Mutational analysis of a minibinder against the bacterial ferric uptake regulation protein

Target, the ferric uptake regulation protein: MERSTRQRSSIRTVMEAAGRPLLPGEILVAAQRDVPNIGLATVYRNLKQLMDAGEIQMVELPGEAPRYELSGHKHHHHFSCKLCHRVFDVHECPGNMMQLAPQGFVVEGHELTLYGRCNDCRSGAASQRPGAAPHVAAPGAGKMR

Starting binder: DEIELEEAEEEYKIIVRFAKNAIKKVDPKKFKELERKNGKDAFAYLAYFLKNPKSGPLTKELKLLLKALKQLEKEIISLKKKIKK

Predicted complex (target, then binder):
Amino acid sequence: MERSTRQRSSIRTVMEAAGRPLLPGEILVAAQRDVPNIGLATVYRNLKQLMDAGEIQMVELPGEAPRYELSGHKHHHHFSCKLCHRVFDVHECPGNMMQLAPQGFVVEGHELTLYGRCNDCRSGAASQRPGAAPHVAAPGAGKMR
Amino acid sequence: DEIELEEAEEEYKIIVRFAKNAIKKVDPKKFKELERKNGKDAFAYLAYFLKNPKSGPLTKELKLLLKALKQLEKEIISLKKKIKK
């Protein structure tokens, strides 16, 4: 009884602390710090239960494995880095999305996803300068050269 | 034993479902190709993407899924032998 509640609570705490949508494996590793014997099937079961209860939501992005985050945050969207594949929260909404729908349709929700390169990846292979335009190389830019 | 078998089989189904969904979202074209060649074999999907990594986070996820499936498969086989006697 209490073990099941601890597992669910640990999963929620991990997601709250992360500040971004997580893969189930990321949730597992972090939750094992508090509940060492938690298994992957248990994580998936709790994710399904938490989704059914409306406490978390699945973040589905084309070309990406599904991630999970807490529900109840302000309306927000996502950014997917095409190089490192991390997913980040986007807290701005362009608004007026309902006007995009065909006439007479009732909009019951929307999703906005931006794709590109996150700050760590924005230089790519083509930009190797420090502090200059995006196409320059940076000695301290890690593997970007 | 029968209860343990049902639990292990349910865990296996959960993990297979999530593994296939993740692979389908990542590369739907390759998923269809592997499904055509290998049928419903979840291990074939995982093996392919572990040998042909798309990203570090995905690779870590697939390794965890594969480990869990292998362990459950061994448990299921063992439990079935105990029951089938």
């Amino acid at each position: 009884m209490e073990r099941s509640t601890r597992q669910r609570s640990s999963i929620r705490t991990v997601m709250e602390a992360a500040g971004r949508p997580l893969l189930p494996g990321e949730i597992l590793v972090a939750a094992q710090r508090d509940v060492p014997n938690i298994g992957l099937a248990t994580v998936y079961r709790n994710l399904k239960q938490l989704m059914d209860a409306g406490e978390i939501q699945m973040v589905e992005l084309p070309g990406e494995a599904p991630r999970y985050e807490l529900s109840g945050h302000k309306h927000h969207h996502h950014f997917s880095c095409k190089l490192c594949h991390r997913v980040f929260d986007v807290h701005e909404c362009p608004g007026n999305m309902m006007q995009l729908a065909p006439q007479g349709f009732v909009v019951e929700g929307h999703e906005l996803t931006l794709y590109g390169r996150c700050n760590d990846c924005r230089s790519g292979a083509a930009s190797q300068r420090p502090g200059a335009a995006p196409h320059v190389a940076a000695p301290g830019a890690g593997k970007m050269r | 034993d029968e209860i343990e078998l049902e639990e292990a089989e349910e865990e296996y189904k959960i993990i297979v479902r999530f593994a296939k969904n993740a692979i389908k979202k990542v590369d739907p074209k390759k998923f269809k190709e592997l499904e055509r060649k290998n049928g419903k074999d979840a291990f074939a999907y995982l093996a392919y993407f572990l040998k042909n990594p798309k990203s570090g986070p995905l690779t870590k996820e697939l390794k965890l899924l594969l480990k869990a499936l292998k362990q459950l498969e061994k448990e299921i086989i063992s439990l079935k032998k105990k029951i089938k006697k």

All structures and changes in binding described here were predicted by computer, and none was measured in the laboratory.

The first variant, Ala22→Ser + Glu61→Gln, sharply decreased predicted affinity. Binder Ala22 had touched target Ala65, while Glu61 had rested against target Pro24 and hydrogen-bonded to the backbone of Gly25. The variant could not be placed reliably on the target. Either the added hydroxyl or the lost charge might have been responsible, and the starting design remained the current lead.

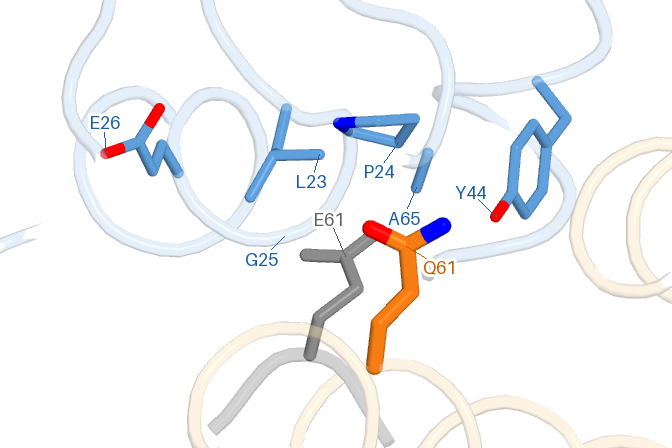
Glu61→Gln near target Pro24 and Gly25, with the old side chain gray, the new one orange and target residues blue. These views use one predicted model apiece and draw its polar contacts as dashes; the text counts only contacts that most of the models share.

Ala22→Met alone was predicted to boost binding greatly. Where alanine had reached only target Ala65, methionine also reached Pro66, suggesting that its long, flexible, nonpolar side chain covered more of this loop. Binder Lys25 gained packing against target Glu60, although binder Leu64 lost target Leu28. This variant became the current lead.

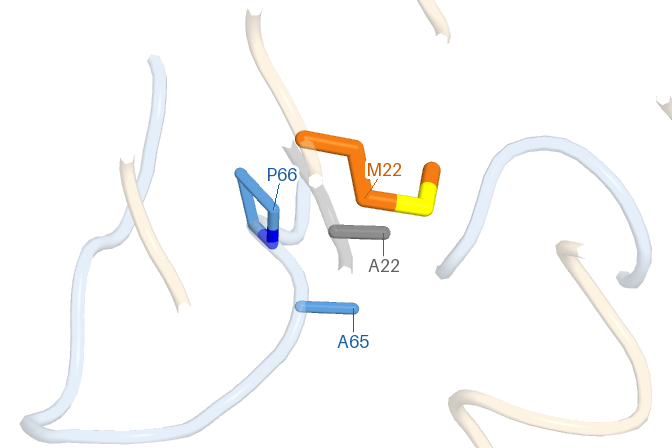
Ala22→Met with target Ala65 and Pro66.

With Ile15→Lys + Glu61→Gly, predicted affinity fell steeply. In the current lead, Ile15 lay against target Ala41 and Tyr44, and Glu61 touched target Leu23 while bonding to the Gly25 backbone. The mutations put a charge at a nonpolar contact and removed a hydrogen-bonding side chain, and no dependable binding mode emerged.

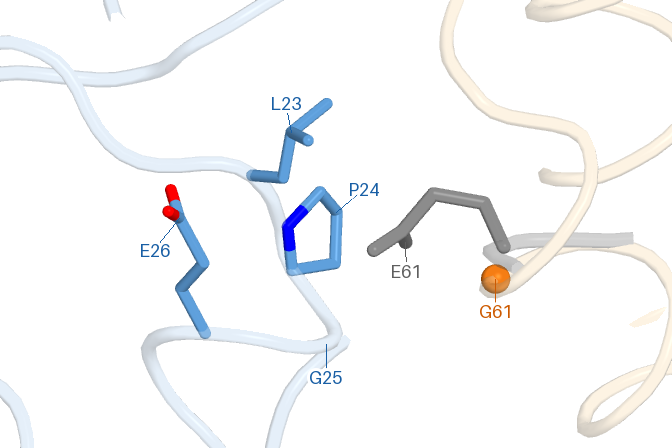
Glu61→Gly near target Leu23 and Gly25, with the variant overlaid on the earlier design's pose.

Glu61→Gly by itself also greatly diminished predicted binding, again leaving the binder's placement uncertain. This mutation was therefore sufficient for a large loss. Glycine could supply neither the side-chain contact with target Leu23 nor the bond to Gly25, and it may also have loosened the binder's fourth helix.

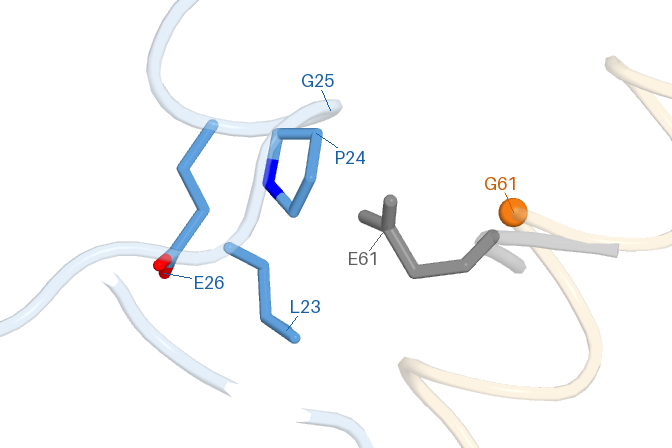
Glu61→Gly overlaid on the earlier design's pose, beside target Leu23, Pro24, Gly25 and Glu26.

Leu64→Phe produced a large decrease in predicted affinity. The binder's leucine had only grazed target Gly25 and Leu40, whereas phenylalanine packed against both. The contacts did not explain the loss, but they showed that fuller packing need not mean a better design.

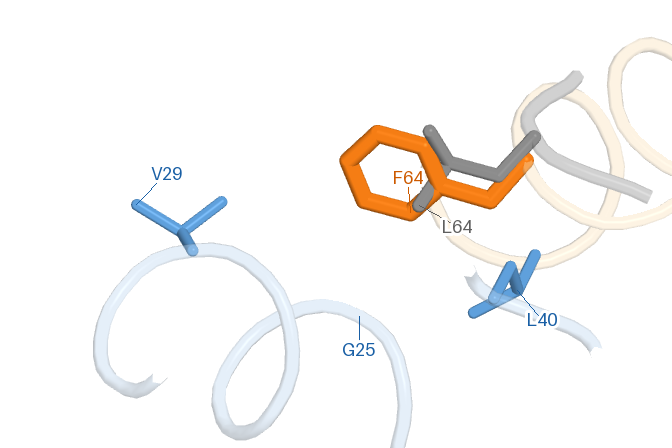
Leu64→Phe with target Gly25, Val29 and Leu40.

Glu61→Tyr + Leu64→Ser was predicted to weaken binding severely, and gave no trustworthy arrangement of the complex. Tyrosine replaced the carboxylate near target Gly25 with a bulky neutral ring, while serine removed nonpolar surface near target Leu40. Their separate effects could not be resolved.

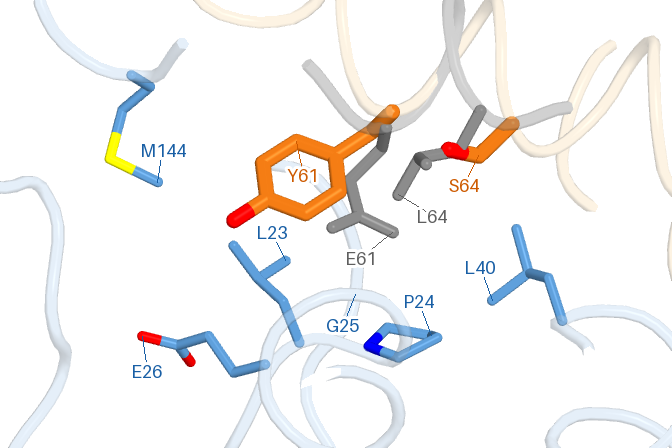
Glu61→Tyr + Leu64→Ser with target Leu23, Gly25 and Leu40.

Predicted affinity decreased with Phe18→Ile + Val26→Tyr. Phe18, in the binder's first helix, had spanned target Tyr44, Leu47 and Lys48, but isoleucine retained only Tyr44. Tyr26 touched target Gly63 in place of valine's partners, Glu64 and Ala65. Binder Ile14 and Ile15 also lost Tyr44, and Ile14 lost Arg45, though Ile15 gained target Leu40. Poorer coverage of the target helix was a plausible cause.

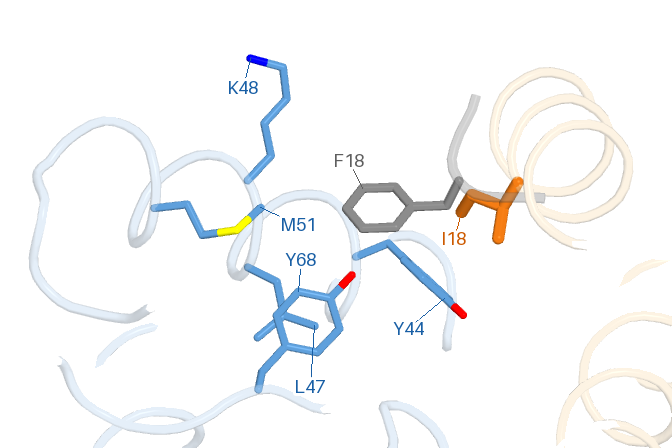
Phe18→Ile with target Tyr44, Leu47 and Lys48.

Val26→Asp was predicted to diminish binding greatly. Aspartate gave up target Glu64 and Ala65 and merely brushed Gly63. Binder Lys25 lost target Pro66, and a new contact between binder Leu58 and target Ala65 did not compensate. A negative charge was probably ill suited to a loop that already carried Glu64.

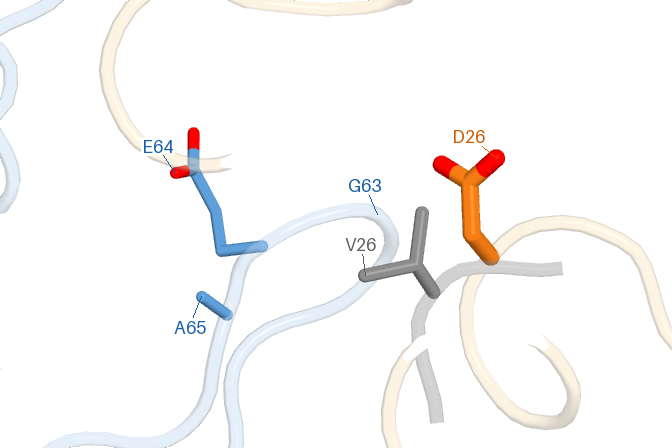
Val26→Asp with target Gly63, Glu64 and Ala65.

Val26→Leu also lowered predicted affinity, though less severely. Leucine kept target Glu64 but lost Ala65, while binder Ser55 gained target His85. Since both valine and leucine are nonpolar, the position appeared to need valine's compact shape as well as its chemistry.

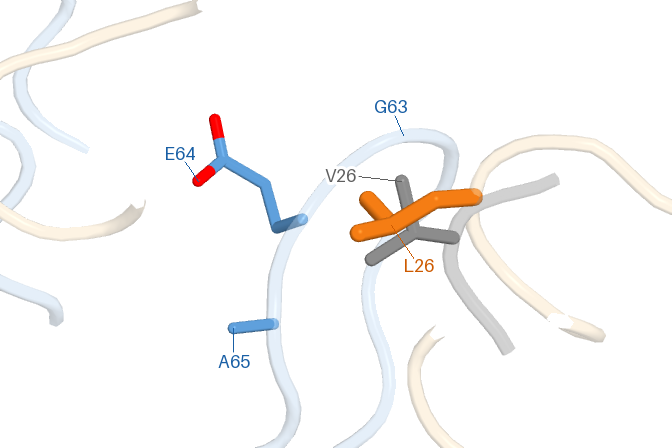
Val26→Leu with target Gly63, Glu64 and Ala65.

A large drop in predicted affinity followed Phe18→Tyr + Leu65→Trp. Tyr18 kept target Tyr44 but exchanged Leu47 and Lys48 for Pro24. Binder Leu65 had touched target Leu40 and Tyr44, whereas tryptophan touched only Leu40. Binder Ile15 lost Tyr44 too, and Lys25 lost its packing against target Glu60. The larger side chains may have disturbed the fit around Tyr44, outweighing new contacts with target Cys84 and His85.

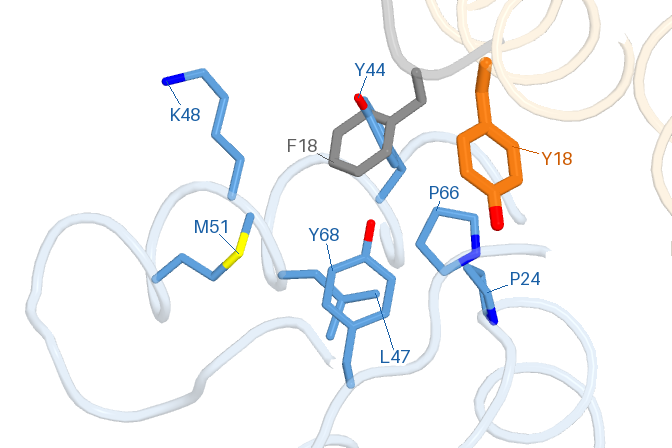
Phe18→Tyr with target Pro24, Tyr44, Leu47 and Lys48.

Glu61→Met strongly reduced predicted binding and left no reliable model of the complex. Methionine resembles glutamate in length but is a poor hydrogen-bond acceptor. Target Gly25 lies near the start of a helix, where exposed backbone NH groups commonly favor a carboxylate. Losing that pairing would account for the decrease in every variant that replaced Glu61.

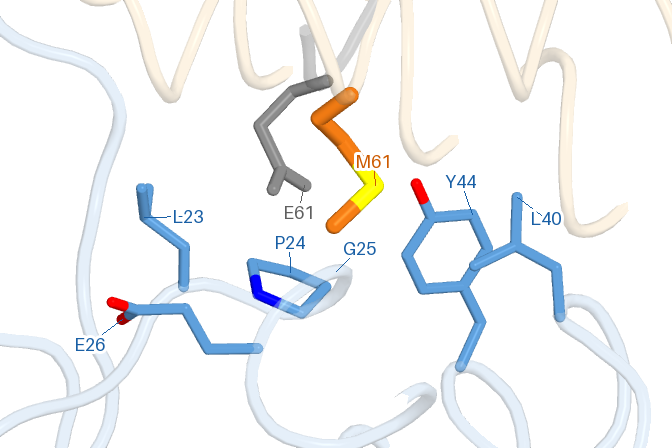
Glu61→Met near target Leu23 and Gly25, with the variant overlaid on the earlier design's pose.

Ile15→Leu + Met22→Phe decreased predicted affinity. Leu15 preserved isoleucine's contacts with target Ala41 and Tyr44, but Phe22 kept only target Ala65 and lost Pro66. Binder Val26 also lost target Glu64. A rigid ring may have followed the loop less well than methionine, although neither mutation was tested alone.

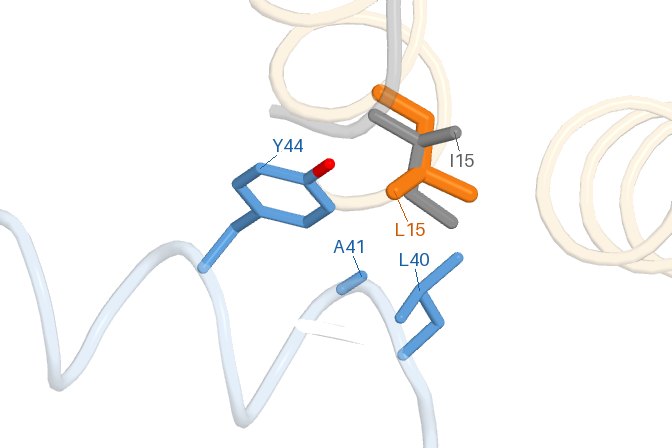
Ile15→Leu with target Leu40, Ala41 and Tyr44, the old binder overlaid on the new pose.

For Phe18→Leu, the prediction was a large loss of affinity. Like isoleucine before it, leucine held target Tyr44 but not Leu47 or Lys48. This single mutation suggested that hydrophobicity was insufficient here, and that the reach and flat face of the phenyl ring mattered.

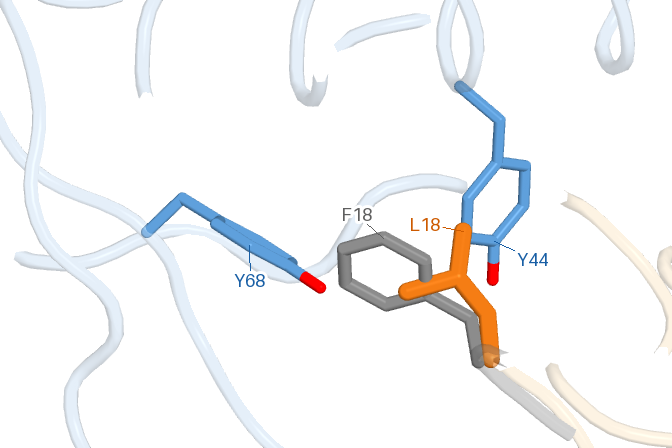
Phe18→Leu with target Tyr44 and Tyr68, the old binder overlaid on the new pose.

Glu7→Gln + Lys25→Ile increased predicted affinity. Neither side chain at binder position 7 made a lasting target contact. Lys25 had touched target Glu60 and Pro66 and formed a salt bridge with Glu60. Isoleucine gave up the bridge, kept both packing contacts and added target Met58. Nonpolar packing may have been worth more than the ion pair, though Gln7 could also have contributed. Both mutations joined Met22 in the current lead.

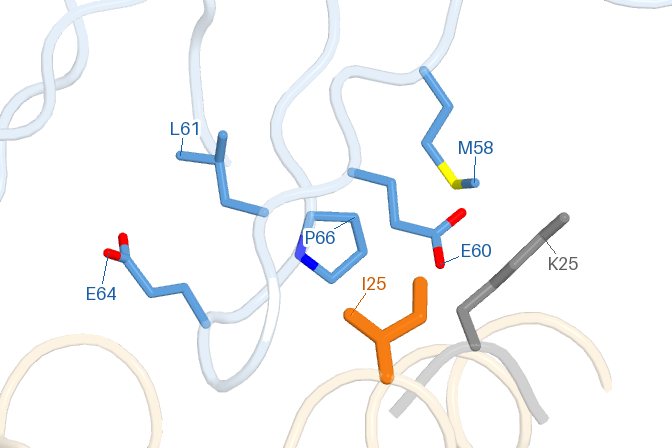
Lys25→Ile with target Met58, Glu60 and Pro66.

Ile25→Asn + Ala68→Met was predicted to diminish binding. Asn25 lost target Met58 but formed hydrogen bonds to the target backbone at Leu61, Gly63 and Glu64. Binder Met68 extended alanine's contact with target Leu40 to Ala41 and Tyr44. Elsewhere, binder Ser55 gained target His85, while Glu11 lost target Ala41 and Ile14 lost target Arg45. The new hydrogen bonds apparently did not repay the lost packing, perhaps because polar groups must shed water to form them.

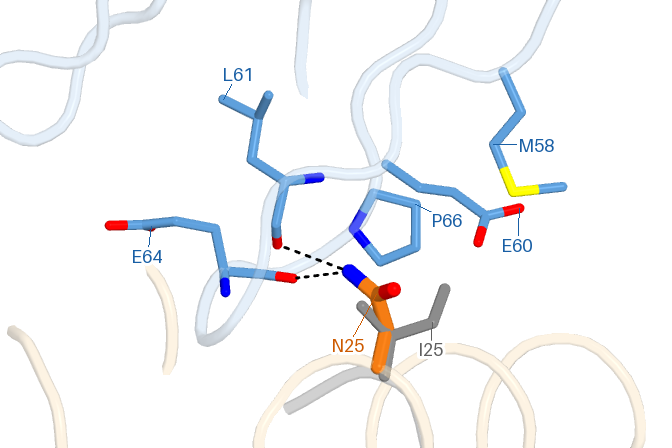
Ile25→Asn with target Met58, Glu60, Leu61, Glu64 and Pro66.

Glu11→Asp + Ala68→Met left predicted affinity essentially unchanged. Aspartate preserved both the contact with target Ala41 and the salt bridge to target Arg45, suggesting that a shorter acid could serve. Met68 added a contact with Ala41, but binder Ile15 lost its own. The current lead was retained.

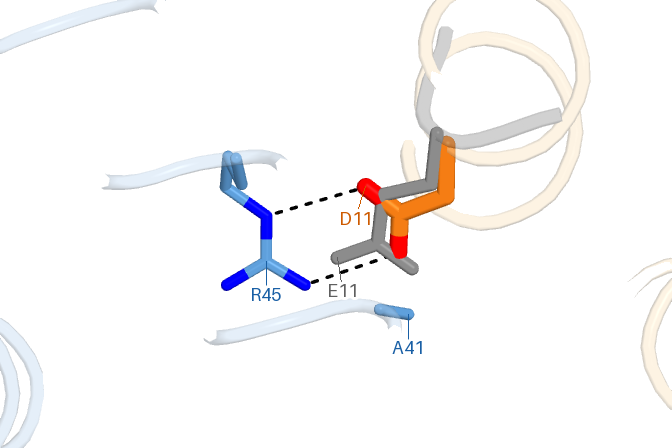
Glu11→Asp with target Ala41 and Arg45.

Predicted binding was about the same with Asn38→His + Pro57→Thr. Position 38, in the binder's second helix, had no persistent target contact before or after. Thr57 traded proline's contact with target His85 for one with target Leu23, apparently an even exchange. Neither mutation was carried forward.

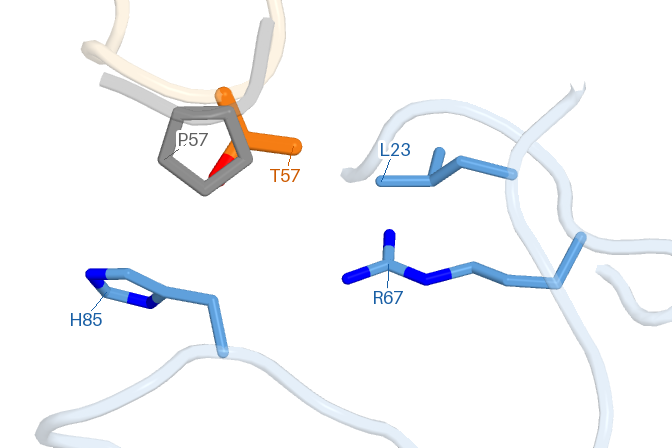
Pro57→Thr with target Leu23, Arg67 and His85.

Lys67→Asn + Ala68→Met caused a steep fall in predicted affinity, and the binder could not be positioned with confidence. Ala68 had touched target Leu40, but Lys67 had no stable partner on the target, so the contacts offered little explanation. Because Met68 had been tolerated alongside Asp11, suspicion fell on Asn67 or the combination, possibly through asparagine's low helix propensity.

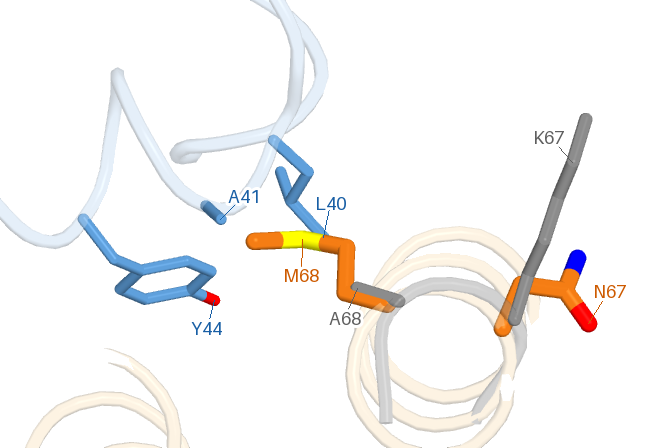
Lys67→Asn + Ala68→Met near target Leu40, Ala41 and Tyr44, with the variant overlaid on the earlier design's pose.

Glu11→Gln + Phe18→Tyr was predicted to reduce binding greatly. Neutral Gln11 kept target Ala41 but lost the salt bridge to Arg45. In the current lead, Phe18 nestled among target Tyr44, Leu47, Lys48, Met51 and Tyr68, of which Tyr18 retained only Tyr44. The binder shifted, drawing its Ile14 away from target Arg45 and Lys48, and its Arg17 away from the like-charged Lys48. Both the missing charge and a hydroxyl in a largely nonpolar site were plausible causes.

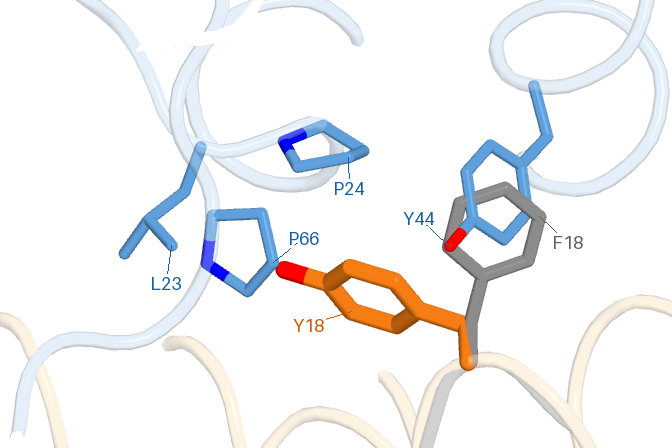
Phe18→Tyr with target Leu23, Pro24, Tyr44 and Pro66, the old binder overlaid on the new pose.

The best design overall carried Glu7→Gln + Ala22→Met + Lys25→Ile. Its interface was modelled with confidence, and its predicted affinity was far higher than that of the starting binder.

Final binder: DEIELEQAEEEYKIIVRFAKNMIKIVDPKKFKELERKNGKDAFAYLAYFLKNPKSGPLTKELKLLLKALKQLEKEIISLKKKIKK

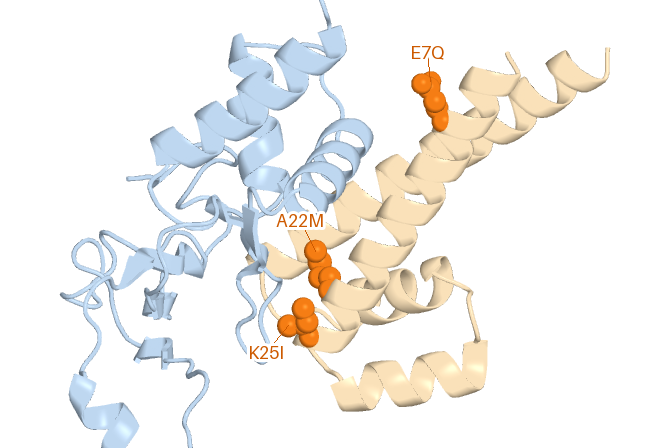
The final complex, with the target pale blue, the binder pale orange and side chains that differ from the start as orange spheres.

The predictions favored a binder with two anchors. One was Phe18, set into the target patch around Tyr44 and flanked by nonpolar Ile14, Ile15 and Leu65. The other was Glu61, hydrogen-bonded to the backbone of target Gly25. Every variant that replaced either one decreased predicted affinity. An acid at binder position 11, whether glutamate or aspartate, maintained the salt bridge to target Arg45.

Room for improvement lay along the target stretch from Met58 to Pro66, where the predictions favored well-fitted nonpolar side chains: flexible methionine at binder position 22, compact valine at 26 and, on the evidence of paired mutations, isoleucine at 25. They disfavored a smaller or hydroxylated side chain at 18, loss of the carboxylate at 61, added bulk or negative charge at 26, and phenylalanine at 64. Extra contacts alone, including those of methionine at 68, were no assurance of stronger predicted binding.